# Editing a minibinder against a DUF2200 protein

The target is a bacterial DUF2200 domain-containing protein.

Target sequence: MIEHKIFTMNFANIYSLYIKKITKKGRTIDELHDLIYWLTGFDGASLDEILKKQVSFRDFFHIAPALNPERHKIKGSICGIKIESISDPLMKEIRYLDKIVDDLAKGKTLERIKTRL

Starting binder: MDFEKIFKEEFPEYYKLKLELKKIARRKGKSEDDFHDLYEDIYFAALYGIKFSKKEIKEFKEKGEKI

A model of the two together, with the target as the first chain:
Amino acid sequence: MIEHKIFTMNFANIYSLYIKKITKKGRTIDELHDLIYWLTGFDGASLDEILKKQVSFRDFFHIAPALNPERHKIKGSICGIKIESISDPLMKEIRYLDKIVDDLAKGKTLERIKTRL
Amino acid sequence: MDFEKIFKEEFPEYYKLKLELKKIARRKGKSEDDFHDLYEDIYFAALYGIKFSKKEIKEFKEKGEKI
């Protein structure tokens, strides 16, 4: 099995990249959190705890209280790679999160991101 | 912890490309914000293990020149 470096990287560092990405486009940290809560089942307290513990991206998804089954409807490309073509399960989970963050940065409403309509 | 330091240490070839783009930005009088999307593409390519050919490196620089 190929071990992608992102799997073991500290999630808090990637979270900082997400914040930078969406705030430079005029979106808020609250909107980012709403999407993270929707996707993973974390809440404000549990997400804050995960960030303080500096868990890996792998452990972030392992610890996630309730991964949203609607995430499987997330389609399209991020960084030129179609999510549908990804076979590694953890990389796929990461790309679902990447895609909804990218959608937020591109100006989509939270409702459109969550409904995929 | 500072992601830039981690990126430099773990992904030196990708960091080198970012530095080349920063030189282009500086010469053009552009801010780090103006190049942010291009820097992000490099960050995520590194994280995903996407290797750039010489042609792709040239394309990054050409995109920088058009900003």

All structures and binding outcomes here are computed predictions, with no experiment behind them.

## Step 1: Phe11→Leu/Phe44→Met

The Phe11→Leu/Phe44→Met variant is predicted to associate less readily than the starting binder. Both edits replace an aromatic ring with an aliphatic side chain, in a loop and helix 3 respectively. Neither design docks reliably, so contacts cannot explain the difference. The start remains the template, the best design so far on which each step builds.

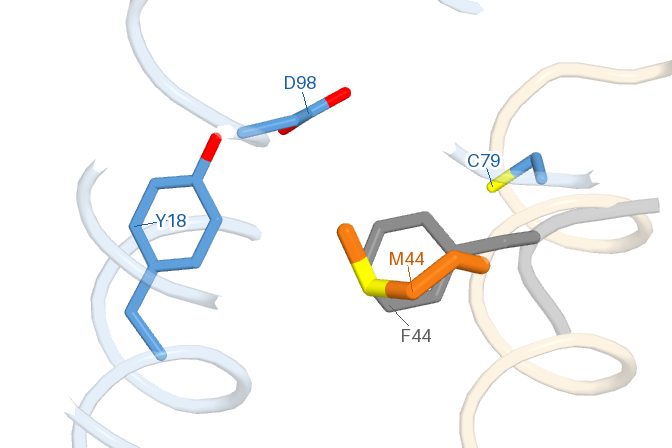
Phe44→Met with target Tyr18, Cys79 and Asp98; close-ups show the old side chain in gray, the new in orange and target residues in blue. Each close-up shows one of several predicted models, with close polar atoms joined by dashes; only those that persist from model to model count as bonds in the text.

## Step 2: Ile6→His/Asp37→Glu

Predicted affinity for Ile6→His/Asp37→Glu is compromised. Helix 1 gains a more polar residue and helix 3 a longer acid, but there is still no dependable pose to interpret. Both edits are dropped.

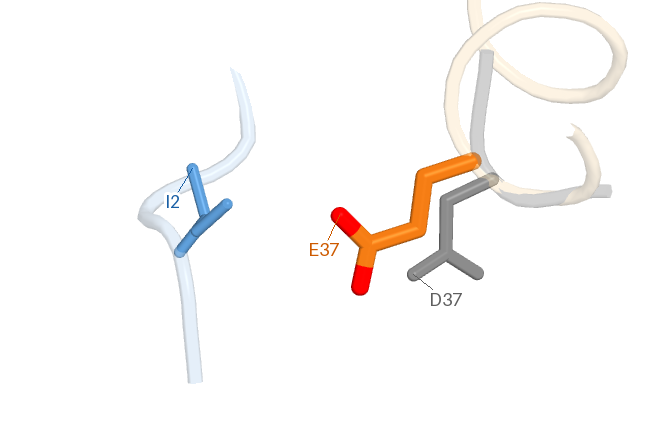
Asp37→Glu with target Ile2, the old binder overlaid on the new pose.

## Step 3: Phe44→Met/Tyr48→Phe

With Phe44→Met/Tyr48→Phe in place, the binder is expected to hold the target more loosely. Helix 3 loses a ring and a hydroxyl, and the uncertain docking hides which loss matters. The template stays.

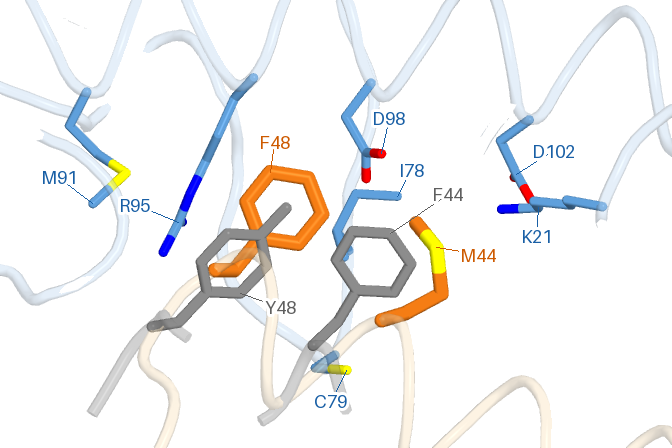
Phe44→Met/Tyr48→Phe with target residues including Lys21, Cys79, Arg95 and Asp98.

## Step 4: His36→Phe

Per the model, His36→Phe probably enhances recognition of the target. The binder now takes a well-defined position, with Phe36 of helix 3 against target Lys20, Lys21 and Lys24. Lysine is charged only at its tip, and its hydrocarbon stem plausibly suits a phenyl ring better than the more polar histidine. This variant becomes the template.

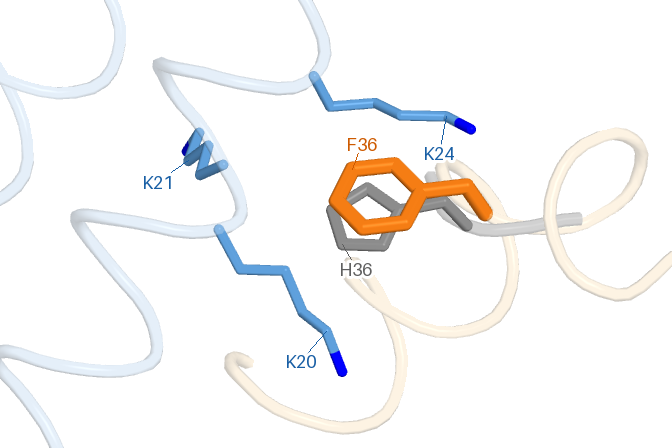
His36→Phe with target Lys20, Lys21 and Lys24.

## Step 5: Glu10→Tyr/Asp33→Thr

Versus the template, Glu10→Tyr/Asp33→Thr is predicted to bind far worse. In the template, Glu10 of helix 1 makes a backbone hydrogen bond to target Lys5, while Asp33 of helix 3 rests against target Lys24 and forms a salt bridge with it. The variant has no reliable placement and is discarded. Neutral threonine cannot keep that bridge, a possible cause, though neither edit is tested alone.

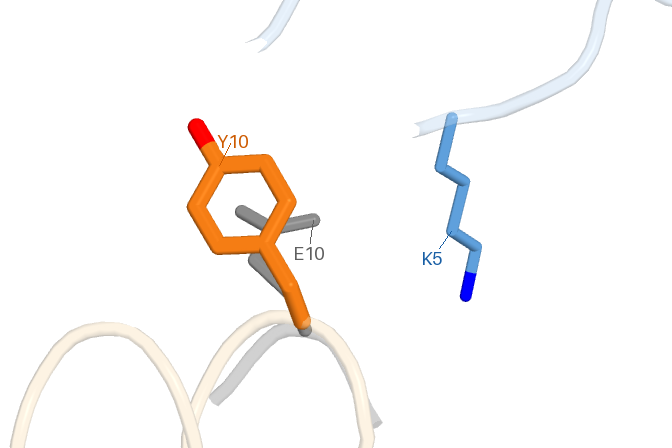
Glu10→Tyr with target Lys5.

## Step 6: Phe11→Tyr/Asp37→Asn

The Phe11→Tyr/Asp37→Asn variant is modelled as associating far less readily than the template. Beforehand, the binder's loop residue Phe11 lies against target Lys5 and Met9, and its Asp37 forms a salt bridge with target Lys25. Afterwards, the docking is uncertain. Adding a hydroxyl to a packed ring or removing the bridge's negative charge could each be responsible. Neither edit is kept.

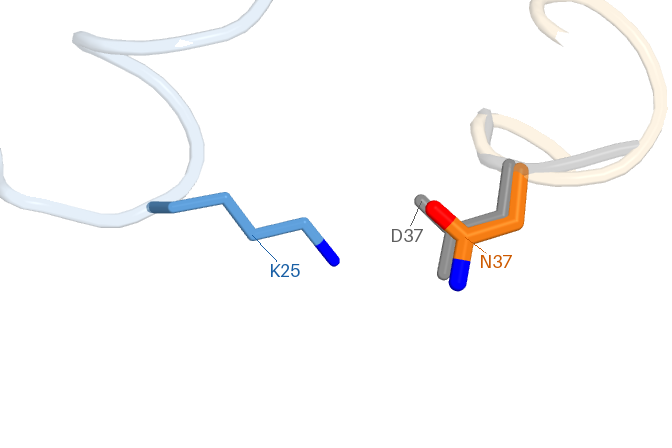
Asp37→Asn with target Lys25, the variant overlaid on the earlier design's pose.

## Step 7: Ile6→Met/Phe36→Tyr

Predicted affinity for Ile6→Met/Phe36→Tyr is essentially unaltered. Binder Ile6 only grazes target Met9 and Asn13, whereas methionine settles against that Met9. Binder Tyr36 keeps target Lys20 and Lys24 but loses Lys21. The gain and loss may cancel, or both may be minor. The template is unchanged.

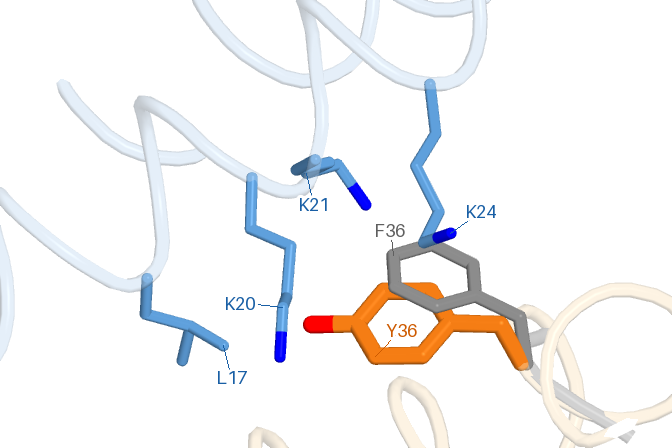
Phe36→Tyr with target Leu17, Lys20, Lys21 and Lys24.

## Step 8: Glu10→Trp

Carrying Glu10→Trp, the binder is expected to bind about as before. Tryptophan preserves the backbone hydrogen bond to target Lys5 and adds packing against that lysine and target Met9. Elsewhere, binder Asp2 gains a salt bridge with target Lys20. These extra contacts bring no clear advantage, so the template keeps Glu10.

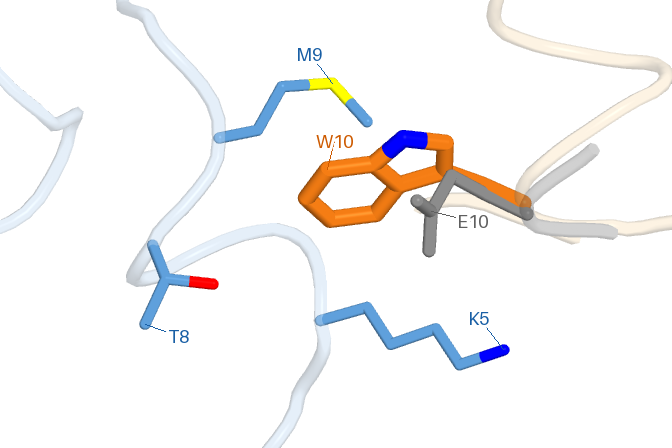
Glu10→Trp with target Lys5, Thr8 and Met9.

## Step 9: Glu10→Asn/Ala45→Lys

According to the model, Glu10→Asn/Ala45→Lys probably improves recognition of the target. Binder Asn10 makes the same backbone hydrogen bond to target Lys5, and Lys45 in helix 3 only brushes target Cys79, as alanine does. The contacts do not explain the gain. Both edits enter the template.

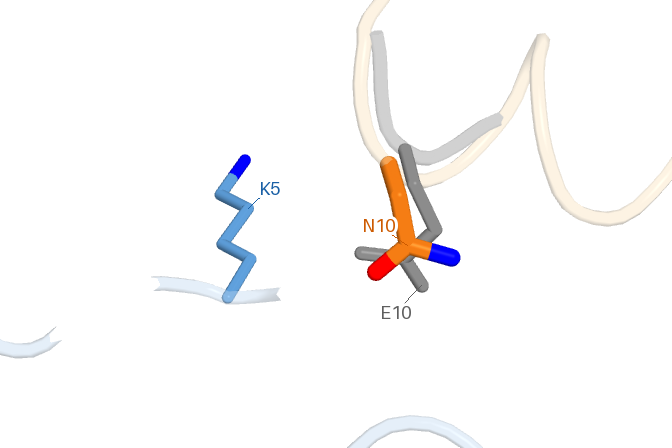
Glu10→Asn with target Lys5.

## Step 10: Phe3→Leu/Glu40→Arg

Compared with the template, Phe3→Leu/Glu40→Arg is computed to bind much worse. The template's Phe3, in helix 1, sits against target Asn13 and Leu17, and its Glu40, in helix 3, against target Lys21. The variant loses its defined pose and is set aside. Leucine may fill the ring's space poorly, and arginine may be repelled by the lysine-rich target helix.

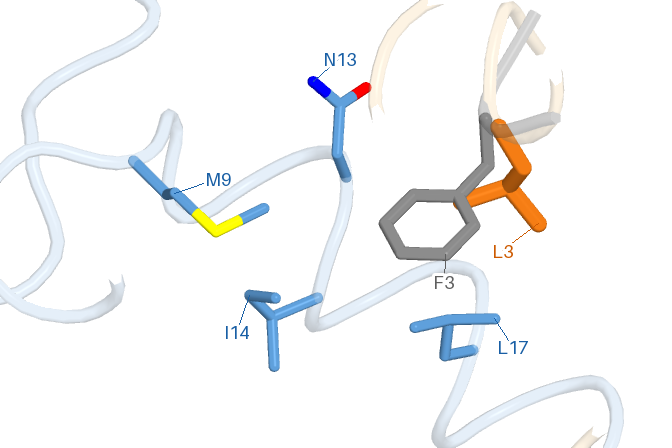
Phe3→Leu with target Met9, Asn13, Ile14 and Leu17.

## Step 11: Ile6→Ala/Glu9→Lys

The Ile6→Ala/Glu9→Lys variant is predicted to associate more readily than the template. Binder Ala6 nestles against target Asn13, which isoleucine only skims, while binder position 9 makes no lasting contact either way. Three other binder residues gain packing: Phe3 with target Ile14, Asn10 with target Met9 and Phe36 with target Leu17. A smaller side chain may let helix 1 sit closer, although the charge reversal could also contribute. Both edits are carried forward.

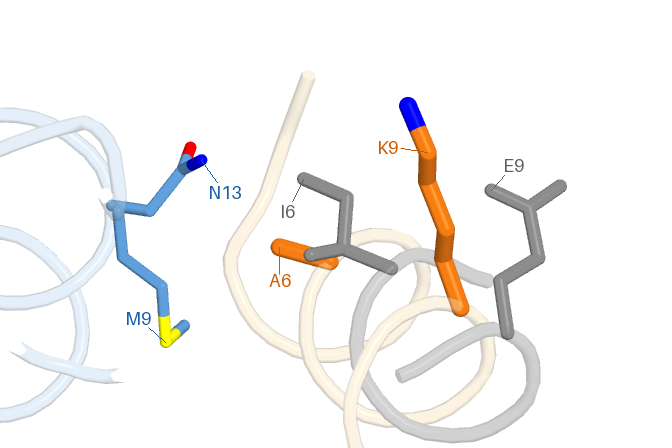
Ile6→Ala/Glu9→Lys with target Met9 and Asn13.

## Step 12: Ile50→Phe

Computed affinity for Ile50→Phe is about the same. In a binder loop, Ile50 touches target Ile81, and phenylalanine reaches target Cys79 as well. This target loop seems to accept either hydrophobic side chain. The template retains Ile50.

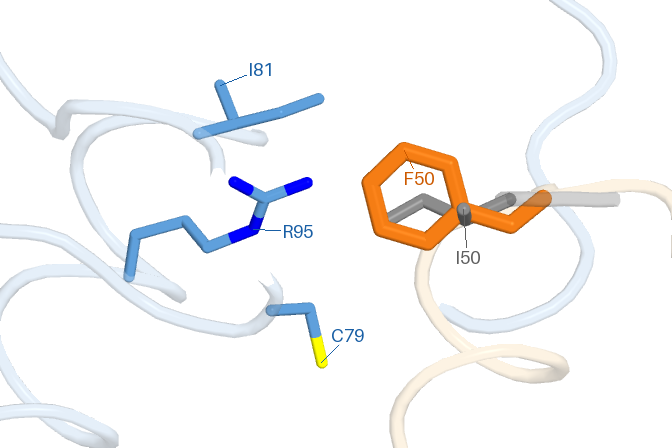
Ile50→Phe with target Cys79, Ile81 and Arg95.

## Step 13: Asp37→Trp

Once Asp37→Trp is made, the binder is expected to hold the target far more loosely. Tryptophan leans on target Lys25 but cannot replace aspartate's salt bridge to it. Binder Asn10 also loses its packing with target Met9, and binder Phe36 with target Leu17. This single edit suggests that charge pairing serves the site better than bulk, consistent with step 6. Asp37 stays.

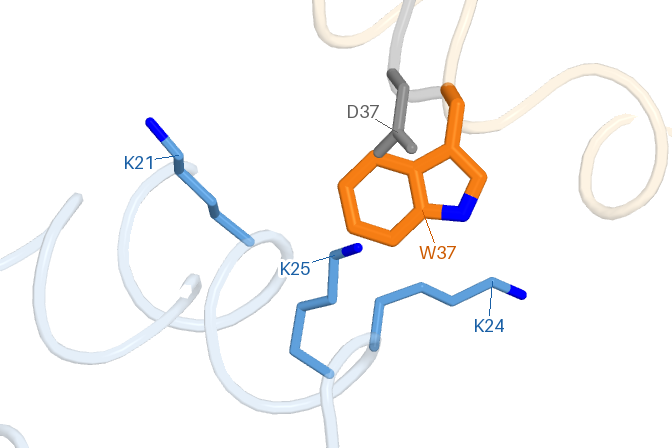
Asp37→Trp with target Lys21, Lys24 and Lys25.

## Step 14: Glu40→Met/Phe44→Tyr

Per the model, Glu40→Met/Phe44→Tyr probably strengthens recognition of the target. In the current template, Glu40 both lies against target Lys21 and forms a salt bridge with it. Methionine gives up the bridge but spans target Leu17 and Lys21, and binder Tyr44 touches both where phenylalanine reaches only Leu17. Binder Asp33 regains packing with target Lys24, while binder Phe36 loses target Leu17. Broader nonpolar coverage plausibly outweighs the lost charge pair, though neither edit can be credited alone. Both join the template.

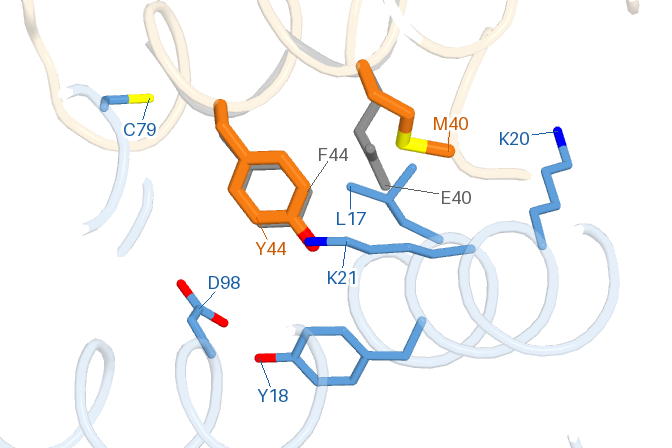
Glu40→Met/Phe44→Tyr with target residues including Leu17, Tyr18, Lys20 and Lys21.

## Step 15: Asp33→Leu/Leu47→Ala

Against the template, Asp33→Leu/Leu47→Ala is predicted to bind far worse. The template's Leu47, in helix 3, covers a hydrophobic patch of target Ile6, Met9 and Ile14, and its Asp33 meets target Lys24. The variant cannot be placed with confidence. Alanine is probably too short for the patch, and removing an acid beside a lysine may also cost something. Both edits are dropped.

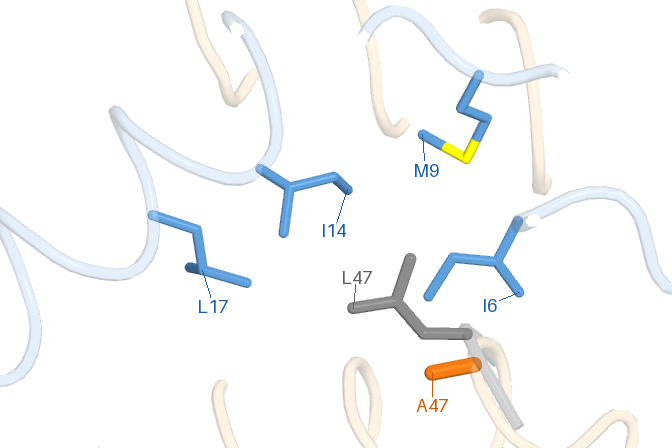
Leu47→Ala with target Ile6, Met9, Ile14 and Leu17, the variant overlaid on the earlier design's pose.

## Step 16: Met1→His/Phe11→His

The Met1→His/Phe11→His variant is expected to associate much less readily than the template. Binder Met1 hardly reaches target Asn13, whereas binder Phe11 presses against target Lys5 and Met9. With both histidines, no dependable pose remains. The more polar ring at position 11 is the likelier cause, echoing step 6, but neither step isolates that position. The template stands.

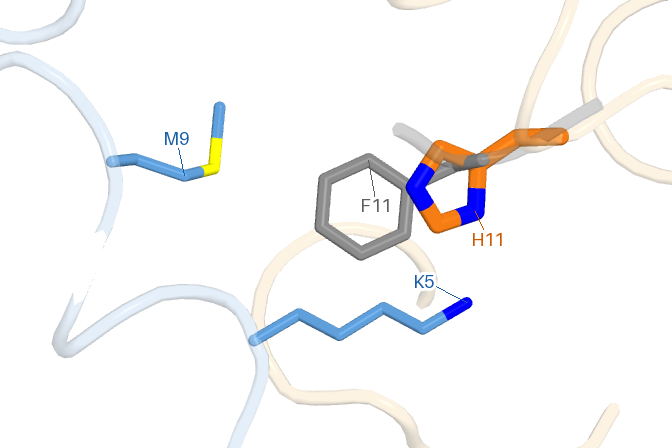
Phe11→His with target Lys5 and Met9.

## The final design

The best design comes from step 14 and carries Ile6→Ala/Glu9→Lys/Glu10→Asn/His36→Phe/Glu40→Met/Phe44→Tyr/Ala45→Lys. It is predicted to bind far better than the start, with a confidently modelled interface.

Final binder: MDFEKAFKKNFPEYYKLKLELKKIARRKGKSEDDFFDLYMDIYYKALYGIKFSKKEIKEFKEKGEKI

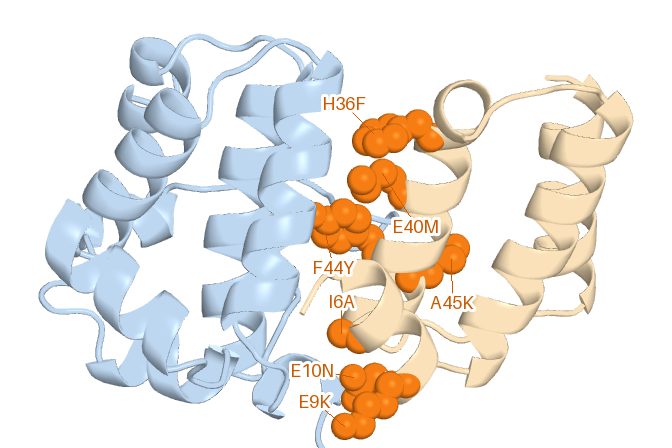
The final complex, with the target pale blue, the binder pale orange and side chains that differ from the start as orange spheres.

## What this target wants from a binder

The predictions favor nonpolar and aromatic side chains along the target helix bearing Leu17, Lys20, Lys21 and Lys24. Binder Phe36, the only improvement isolated by a single edit, covers the lysines, while binder Met40, Tyr43 and Tyr44 gather around target Leu17. Beside them, aspartate is favored at binder position 37, paired with target Lys25.

Large hydrophobic residues appear to suit the target surface from Lys5 to Ile14, which binder Phe3, Phe11 and Leu47 cover, with a small residue at binder position 6 alongside. Binder Tyr48 and Ile50 meet the target loop around Cys79, and the tyrosine also hydrogen-bonds to target Asp98.

The predictions argue against tryptophan at binder position 37. Less certainly, because the edits come in pairs, they disfavor shrinking binder Phe3 or Leu47, making Phe11 more polar, neutralizing Asp33 or Asp37, and placing arginine at position 40. Added bulk at binder positions 10 and 50 can make more contacts without improving predicted binding.